# Minibinder variants against PqqD

The target was coenzyme PQQ synthesis protein D (PqqD) from Lactobacillaceae.

Target sequence: MTATDTLQHLIYEKNPAIQYTKKGGKITIIRPQNHPIQKFCRHYLHMKIPAVSYLHLDAYGSFVFSKINGHRSAAVIGKELAKKFPEADDHRDDRLMIYLNQIAKNDHLIQRLNANTR

Starting binder: MSEEEMERFLEEIGKEDPELRDYVREMYYEDEERDKAFFKYVLRYIAAKMRGDEEEAAEAAKKAYELIEAQQYMRLPF

The predicted pose of the binder on its target:
């Protein structure tokens, strides 16, 4: 099964707990710093840790994130990405699949919808 | 560190500081890669404090702080 075949069946939605801003077509994710690790460091190490951190997406990633709406498949997003950035290379679908998996599982910015969510 | 080694460490911590044990347990099961690196320095700090090695404890704390500062303005490329 190719990445293109897999992308046709992937629908994501943005995690509603995630805050972000968009400026000049680029998205900045605003993440709270209140994980048990930060709490430990404030309480036991007396560290001054800011309340939030910032995760900056590049132009391609910002476009992809902006198109995620709970209805568009990842394959549709890939086609729109190719139209917006015509320099798209041979492995666009592979890169998109890796990126979506990264921002879903590692950064928790999006989540996959199950087939029976309705 | 193996899960068996971690549970023994947590029992030792819990004898004197059950709240710290609970924090360390939560950190051990965290799945984010950046938090795993942070957790390494937390463990170094706790171990150093337990053996009275103030120089290593200060170094571990410094490393933990440097990682937090690096997280303030991160970039995620496509």
């Amino acid at each position: 099964m190719t990445a293109t075949d897999t992308l046709q069946h992937l629908i994501y939605e943005k995690n509603p707990a995630i805050q972000y801003t968009k400026k000049g077509g680029k998205i900045t994710i605003i993440r709270p710093q209140n994980h048990p690790i930060q709490k430990f460091c404030r309480h036991y190490l007396h560290m001054k840790i800011p309340a939030v951190s910032y995760l900056h997406l590049d132009a391609y990633g910002s476009f992809v994130f902006s198109k995620i709406n709970g209805h568009r498949s990842a394959a549709v997003i890939g086609k729109e990405l190719a139209k917006k950035f015509p320099e798209a290379d041979d492995h666009r679908d592979d890169r998109l699949m890796i990126y979506l998996n990264q921002i879903a599982k590692n950064d928790h910015l999006i989540q996959r919808l199950n087939a029976n969510t309705r | 560190m193996s899960e068996e080694e971690m549970e023994r460490f947590l029992e030792e911590i819990g004898k004197e500081d059950p709240e710290l044990r609970d924090y360390v347990r939560e950190m051990y099961y965290e799945d984010e890669e950046r938090d795993k690196a942070f957790f390494k320095y937390v463990l170094r700090y706790i171990a150093a404090k337990m053996r009275g090695d103030e120089e290593e404890a200060a170094e571990a704390a410094k490393k933990a702080y440097e990682l937090i500062e690096a997280q303030q303005y991160m970039r995620l490329p496509f």

All structures and all effects of sequence changes were inferred from computational predictions, not measured.

1. R34->K/Q72->V was computed to bind more weakly than the starting binder, which served as the baseline. Binder R34 had sat near the like-charged target R31, while binder Q72 had hydrogen-bonded to target Q33, lain against P50 and paired backbones with Y54. The design could not be placed reliably on the target. Valine cannot form a side-chain hydrogen bond, a plausible cost, but the two substitutions were not separated.

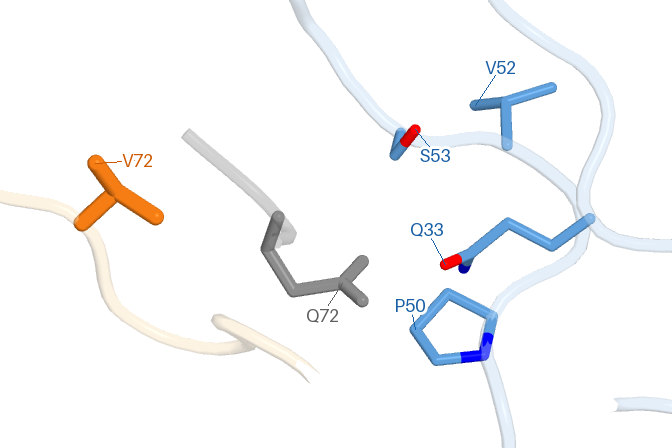
Q72->V overlaid on the baseline near target Q33, P50, V52 and S53, with the old side chain gray, the new one orange and target residues blue. Each close-up shows one of several predicted models, with close polar atoms joined by dashes; the description keeps to bonds found in a majority of the models.

2. D35->Y seemed to hurt predicted binding. Binder D35, in helix 3, had rested against target I37. With tyrosine there, no dependable binding mode emerged, so the contacts offered no explanation.

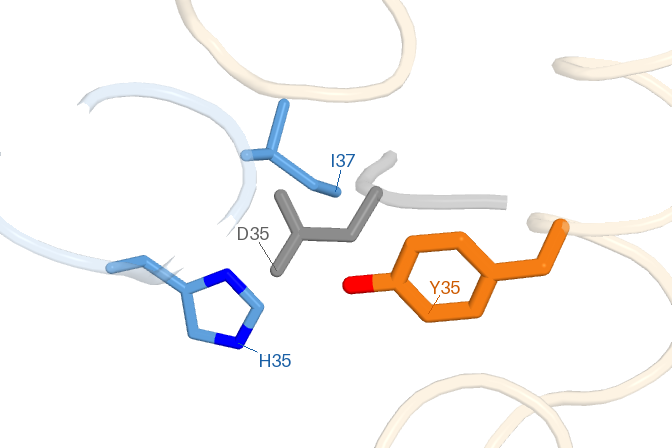
D35->Y overlaid on the baseline beside target H35 and I37.

3. Our model estimated that M27->V left binding about the same, and the baseline was kept. Binder M27, in helix 2, had touched target I37 and F40, whereas the shorter valine made no consistent contact. Nearby contacts rearranged, with binder F39 reaching target I37 and binder F38 reaching target M47, which may have offset the loss.

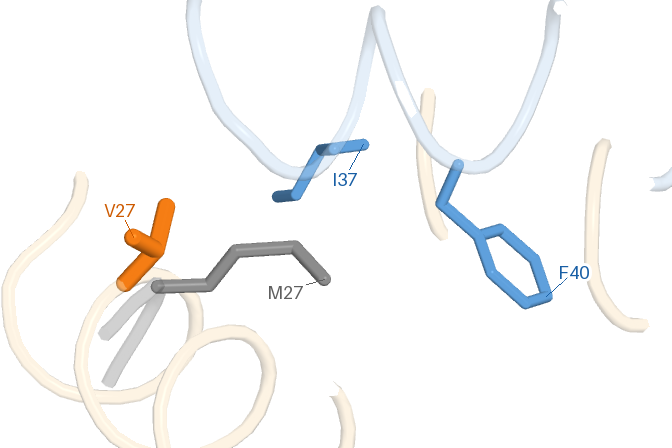
M27->V with target I37 and F40.

4. For F78->R, the computed result was weaker binding. The binder's C-terminal F78 had nestled among target Y60, G61, V64, L81, R95, L96 and Y99, its backbone hydrogen-bonded to D58 and R95. The arginine design had no trustworthy placement. A charged group was probably a poor match for this largely nonpolar pocket, which already had an arginine in its lining.

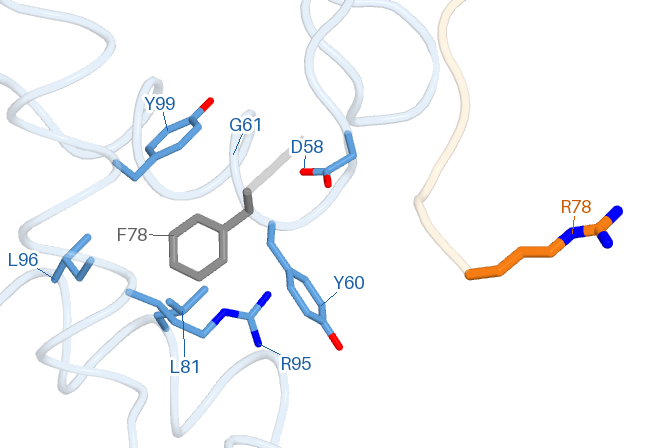
F78->R overlaid on the baseline among target Y60, L81, R95, L96 and Y99.

5. I68->M/L76->D appeared to harm modelled binding. Binder I68, in helix 4, had contacted target C41 and I49, and binder L76, on the strand, had lain against target L55, L57 and Y99. The new complex was too uncertain to interpret. Burying aspartate among those nonpolar groups would be costly, although the methionine may also have contributed.

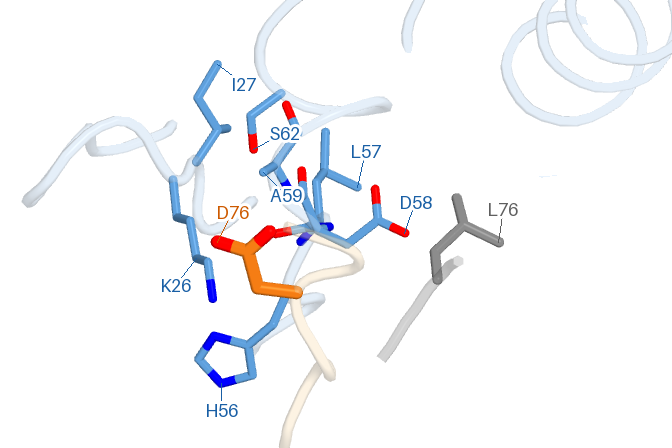
L76->D overlaid on the baseline, with target residues including H56, L57 and D58.

6. The model estimated that M74->F diminished binding. Binder M74 had joined the binder's strand to the target's through backbone hydrogen bonds with target Y54 and H56. Phenylalanine could in principle make the same bonds, yet the design found no reliable position, and the contacts did not reveal why.

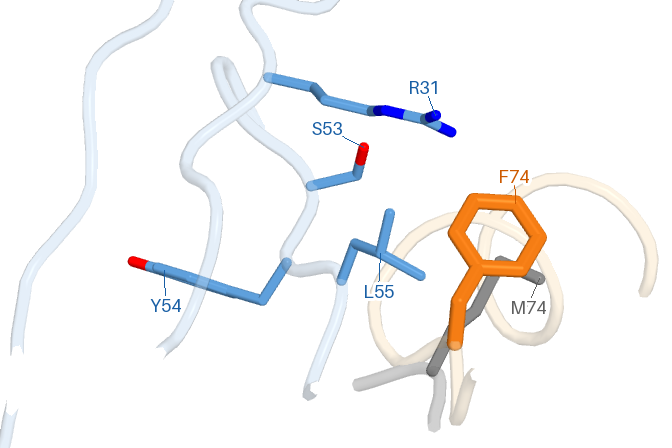
M74->F with target R31, S53, Y54 and L55.

7. Weaker binding was computed for L76->V. Valine kept this strand position nonpolar, but the binder's placement became uncertain. Since this substitution came alone, it suggested that greasiness was not enough, and that leucine's length and shape were needed to reach target L55, L57 and Y99.

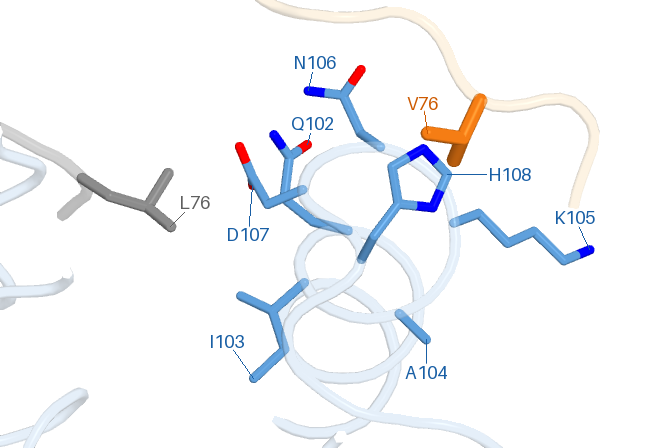
L76->V overlaid on the baseline, with target Q102 through H108.

8. D35->G/Q72->K seemed to hurt binding in the prediction. No clear arrangement on the target emerged. Glycine removed the side chain that had met target I37 and may have loosened helix 3, while lysine replaced the glutamine that had bonded to target Q33. As in design 1, the effect of losing binder Q72 could not be isolated.

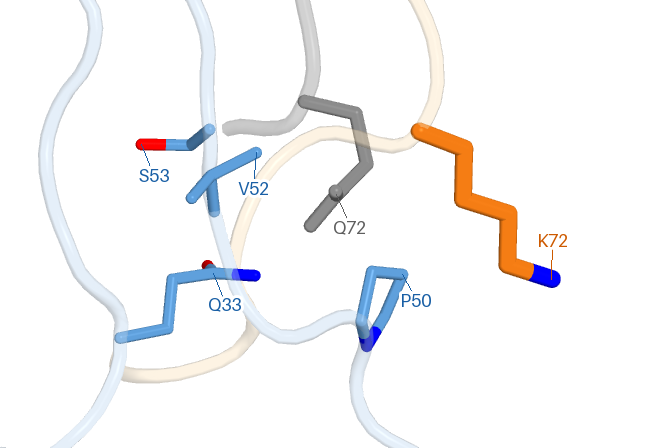
Q72->K overlaid on the baseline near target Q33, P50, V52 and S53.

9. Our model estimated that F38->K boosted binding, and this design became the baseline. Binder F38, in helix 3, had touched target I37 and C41, and lysine retained only I37. Elsewhere, binder E30 lost its hydrogen bond to target H35, and binder E32 approached the like-charged target D107. These changes did not explain the gain, but the aromatic ring was evidently dispensable.

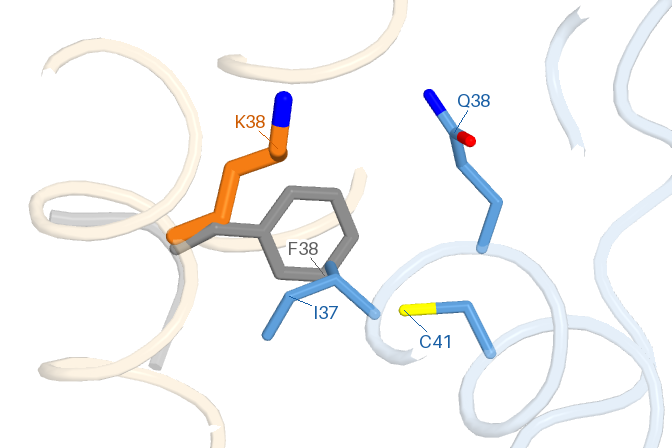
F38->K with target I37, Q38 and C41.

10. D35->Y, now alongside binder K38, was computed to weaken binding. In this baseline, binder D35 had hydrogen-bonded to target H35 and touched I37. Tyrosine lay against both but lacked that bond. Binder E32 also lost a salt bridge to target R31, and binder I68 left target C41, so several losses may have outweighed the added packing.

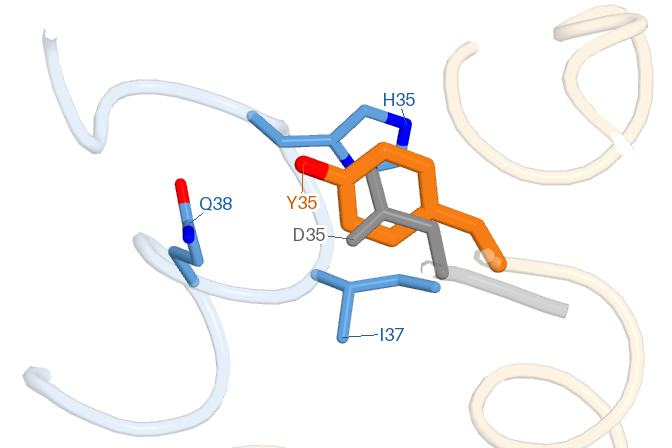
D35->Y with target H35, I37 and Q38.

11. E32->Q/I68->K seemed to hurt predicted binding severely. The design had no credible binding mode. Glutamine removed the charge with which binder E32, in a loop, had paired with target R31. Lysine put a charge where binder I68 had met the nonpolar target C41 and I49. Either could have mattered.

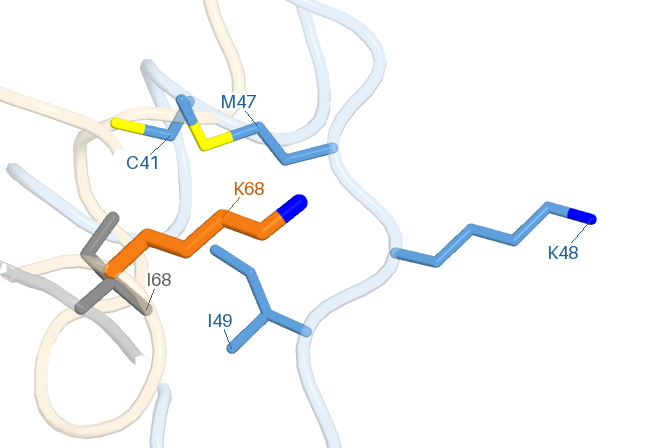
I68->K overlaid on the baseline near target C41, M47, K48 and I49.

12. By the model's estimate, E32->R/Y65->K did not appreciably change binding, and it was not carried forward. Binder R32 had no stable partner, shedding both the salt bridge to target R31 and the repulsion from D107. Binder K65, in helix 4, touched target M47 as tyrosine had. The bridge thus looked expendable, pointing to I68->K as the likelier problem in design 11, though new contacts such as a hydrogen bond from binder E19 to target H43 may have compensated here.

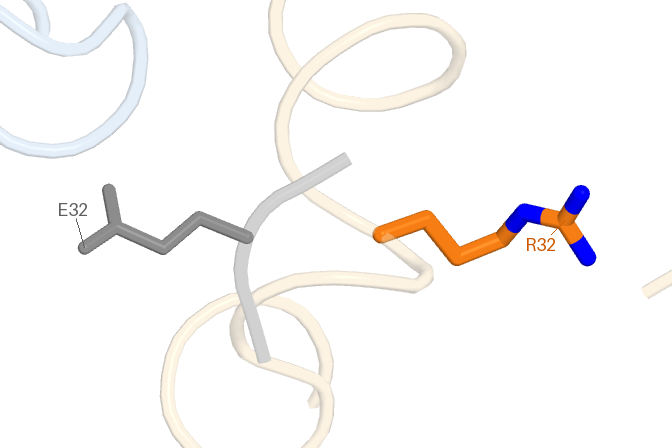
E32->R with the old binder overlaid on the new pose and no target residue near enough to draw.

13. For D35->Y/Y73->E, the computed result was tighter binding, and both substitutions entered the baseline. Binder Y35 again lay against target H35 and I37. On the strand, binder E73 kept tyrosine's contact with target Y54 and added a hydrogen bond to H56, while binder Q71 gained one to target Q33. This design differed from design 10 only by Y73->E, so the gain most likely came from glutamate, whose carboxylate is a good partner for histidine.

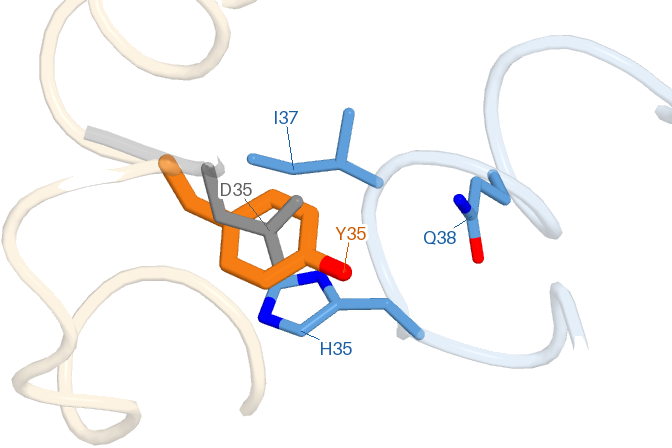
D35->Y beside target H35, I37 and Q38.

14. I68->F appeared to damage modelled binding greatly. Binder I68 had fitted against target M47 and I49, and with phenylalanine the complex could not be modelled reliably. The ring preserved nonpolar character, so size or shape was the probable obstacle. Together with the methionine and lysine designs, this suggested a site closely suited to isoleucine.

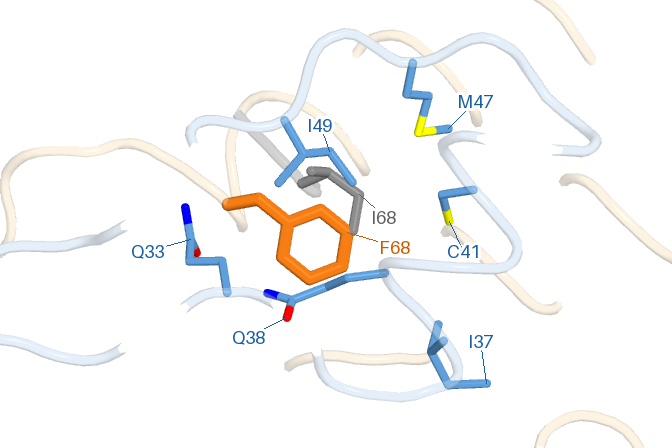
I68->F with target residues including I37, C41, M47 and I49.

15. Our model estimated that Y23->D/R75->H sharply diminished binding. Binder Y23, in helix 2, had leaned on target K39 and Y44, whereas aspartate touched P36 and formed a salt bridge with K39. On the strand, binder H75 met target H56, which arginine had only grazed. However, binder D17 lost its hydrogen bond to target Y44, and binder M27 left target F40. A charge beside this nonpolar patch may have unsettled helix 2, but neither substitution was tested alone.

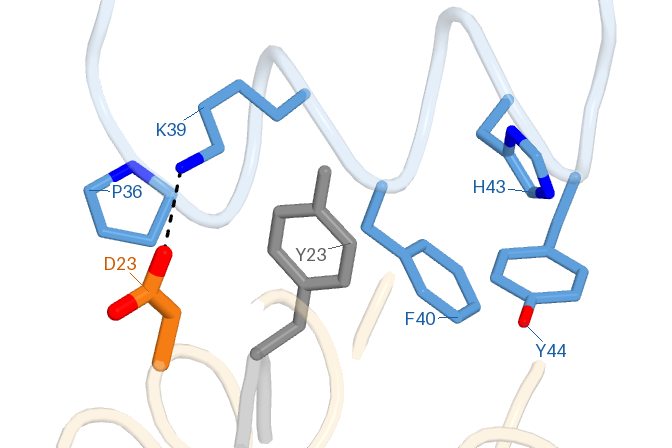
Y23->D with target P36, K39, F40, H43 and Y44.

16. Y23->L was computed to bind more tightly and became the baseline. Leucine kept the contact with target K39 and exchanged Y44 for P36 and F40. A compact nonpolar side chain probably fitted this face of the target helix better, enough to outweigh the loss of the hydrogen bond between binder Q71 and target Q33.

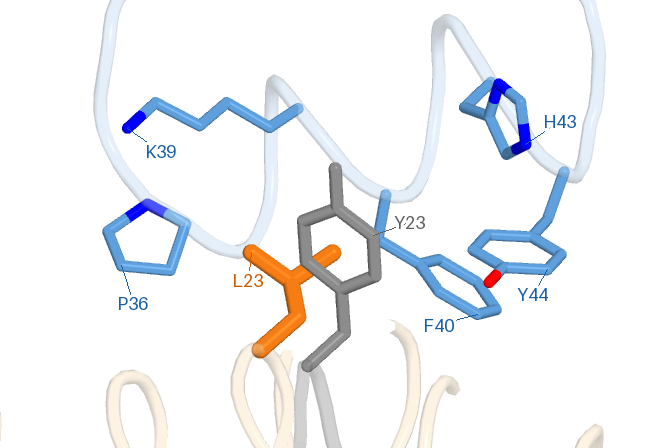
Y23->L with target P36, K39, F40, H43 and Y44.

17. K38->D/R75->Y seemed to help predicted binding, and both were carried forward. Binder D38 touched target I37 as lysine had, suggesting that a positive charge was not required there. Binder Y75 settled against target H56, where arginine had made only glancing contact. Binder E30 also regained its hydrogen bond to target H35, and binder F39 reached target I37. An aromatic ring suits a histidine neighbour, but the credit could not be divided between the substitutions.

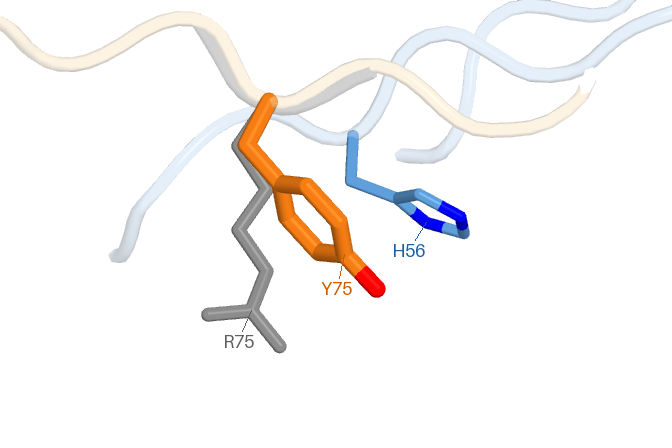
R75->Y with target H56.

18. The model estimated that V42->G greatly diminished binding. Binder V42, in helix 3, had pressed against target F40, which glycine scarcely reached, and binder F39 lost contact with target I37. Removing the side chain probably left a gap in the nonpolar cluster around target F40, and glycine may also have destabilized the helix.

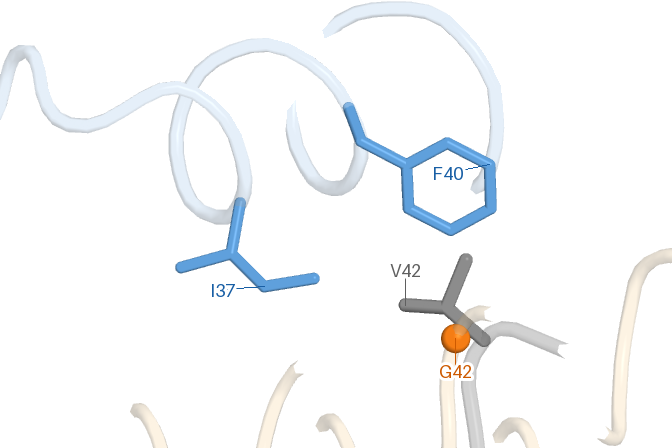
V42->G with target I37 and F40.

Design 17 ranked highest, with predicted binding far better than that of the starting binder. Its net substitutions were Y23->L/D35->Y/F38->D/Y73->E/R75->Y.

Final sequence: MSEEEMERFLEEIGKEDPELRDLVREMYYEDEERYKADFKYVLRYIAAKMRGDEEEAAEAAKKAYELIEAQQEMYLPF

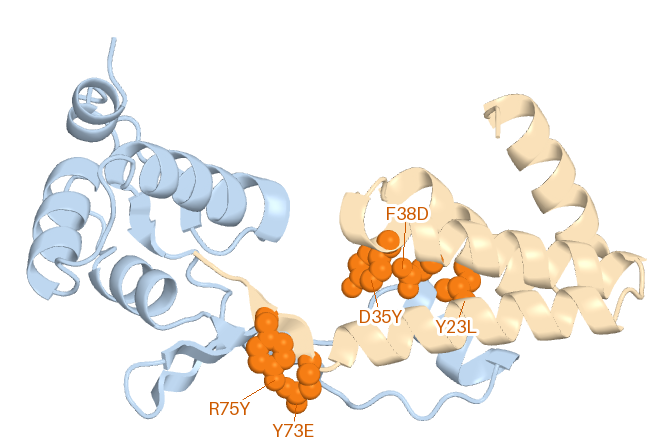
The whole final complex, with the target pale blue, the binder pale orange and side chains that differ from the start as orange spheres.

Overall, the predictions favored a binder that covered target P36, I37 and F40 with nonpolar side chains, notably leucine at binder position 23 and valine at 42, and set isoleucine at 68 against target C41, M47 and I49. They also favored backbone pairing with target Y54 and H56 through binder Q72, M74 and L76, with L76 reaching target L55, L57 and Y99 and binder F78 filling the neighbouring pocket. Beside target H56, the preferred designs had a hydrogen-bonding glutamate at binder position 73 and, less certainly, tyrosine at 75.

Binder positions 27, 32, 38 and 65 appeared more tolerant, while tyrosine at 35 was favored only in company with E73. The predictions argued against glycine at 42, phenylalanine at 68 or 74, a shorter side chain at 76 and arginine at 78. On the weaker evidence of paired substitutions, they also disfavored replacing Q72 or placing a charge at 23, 68 or 76.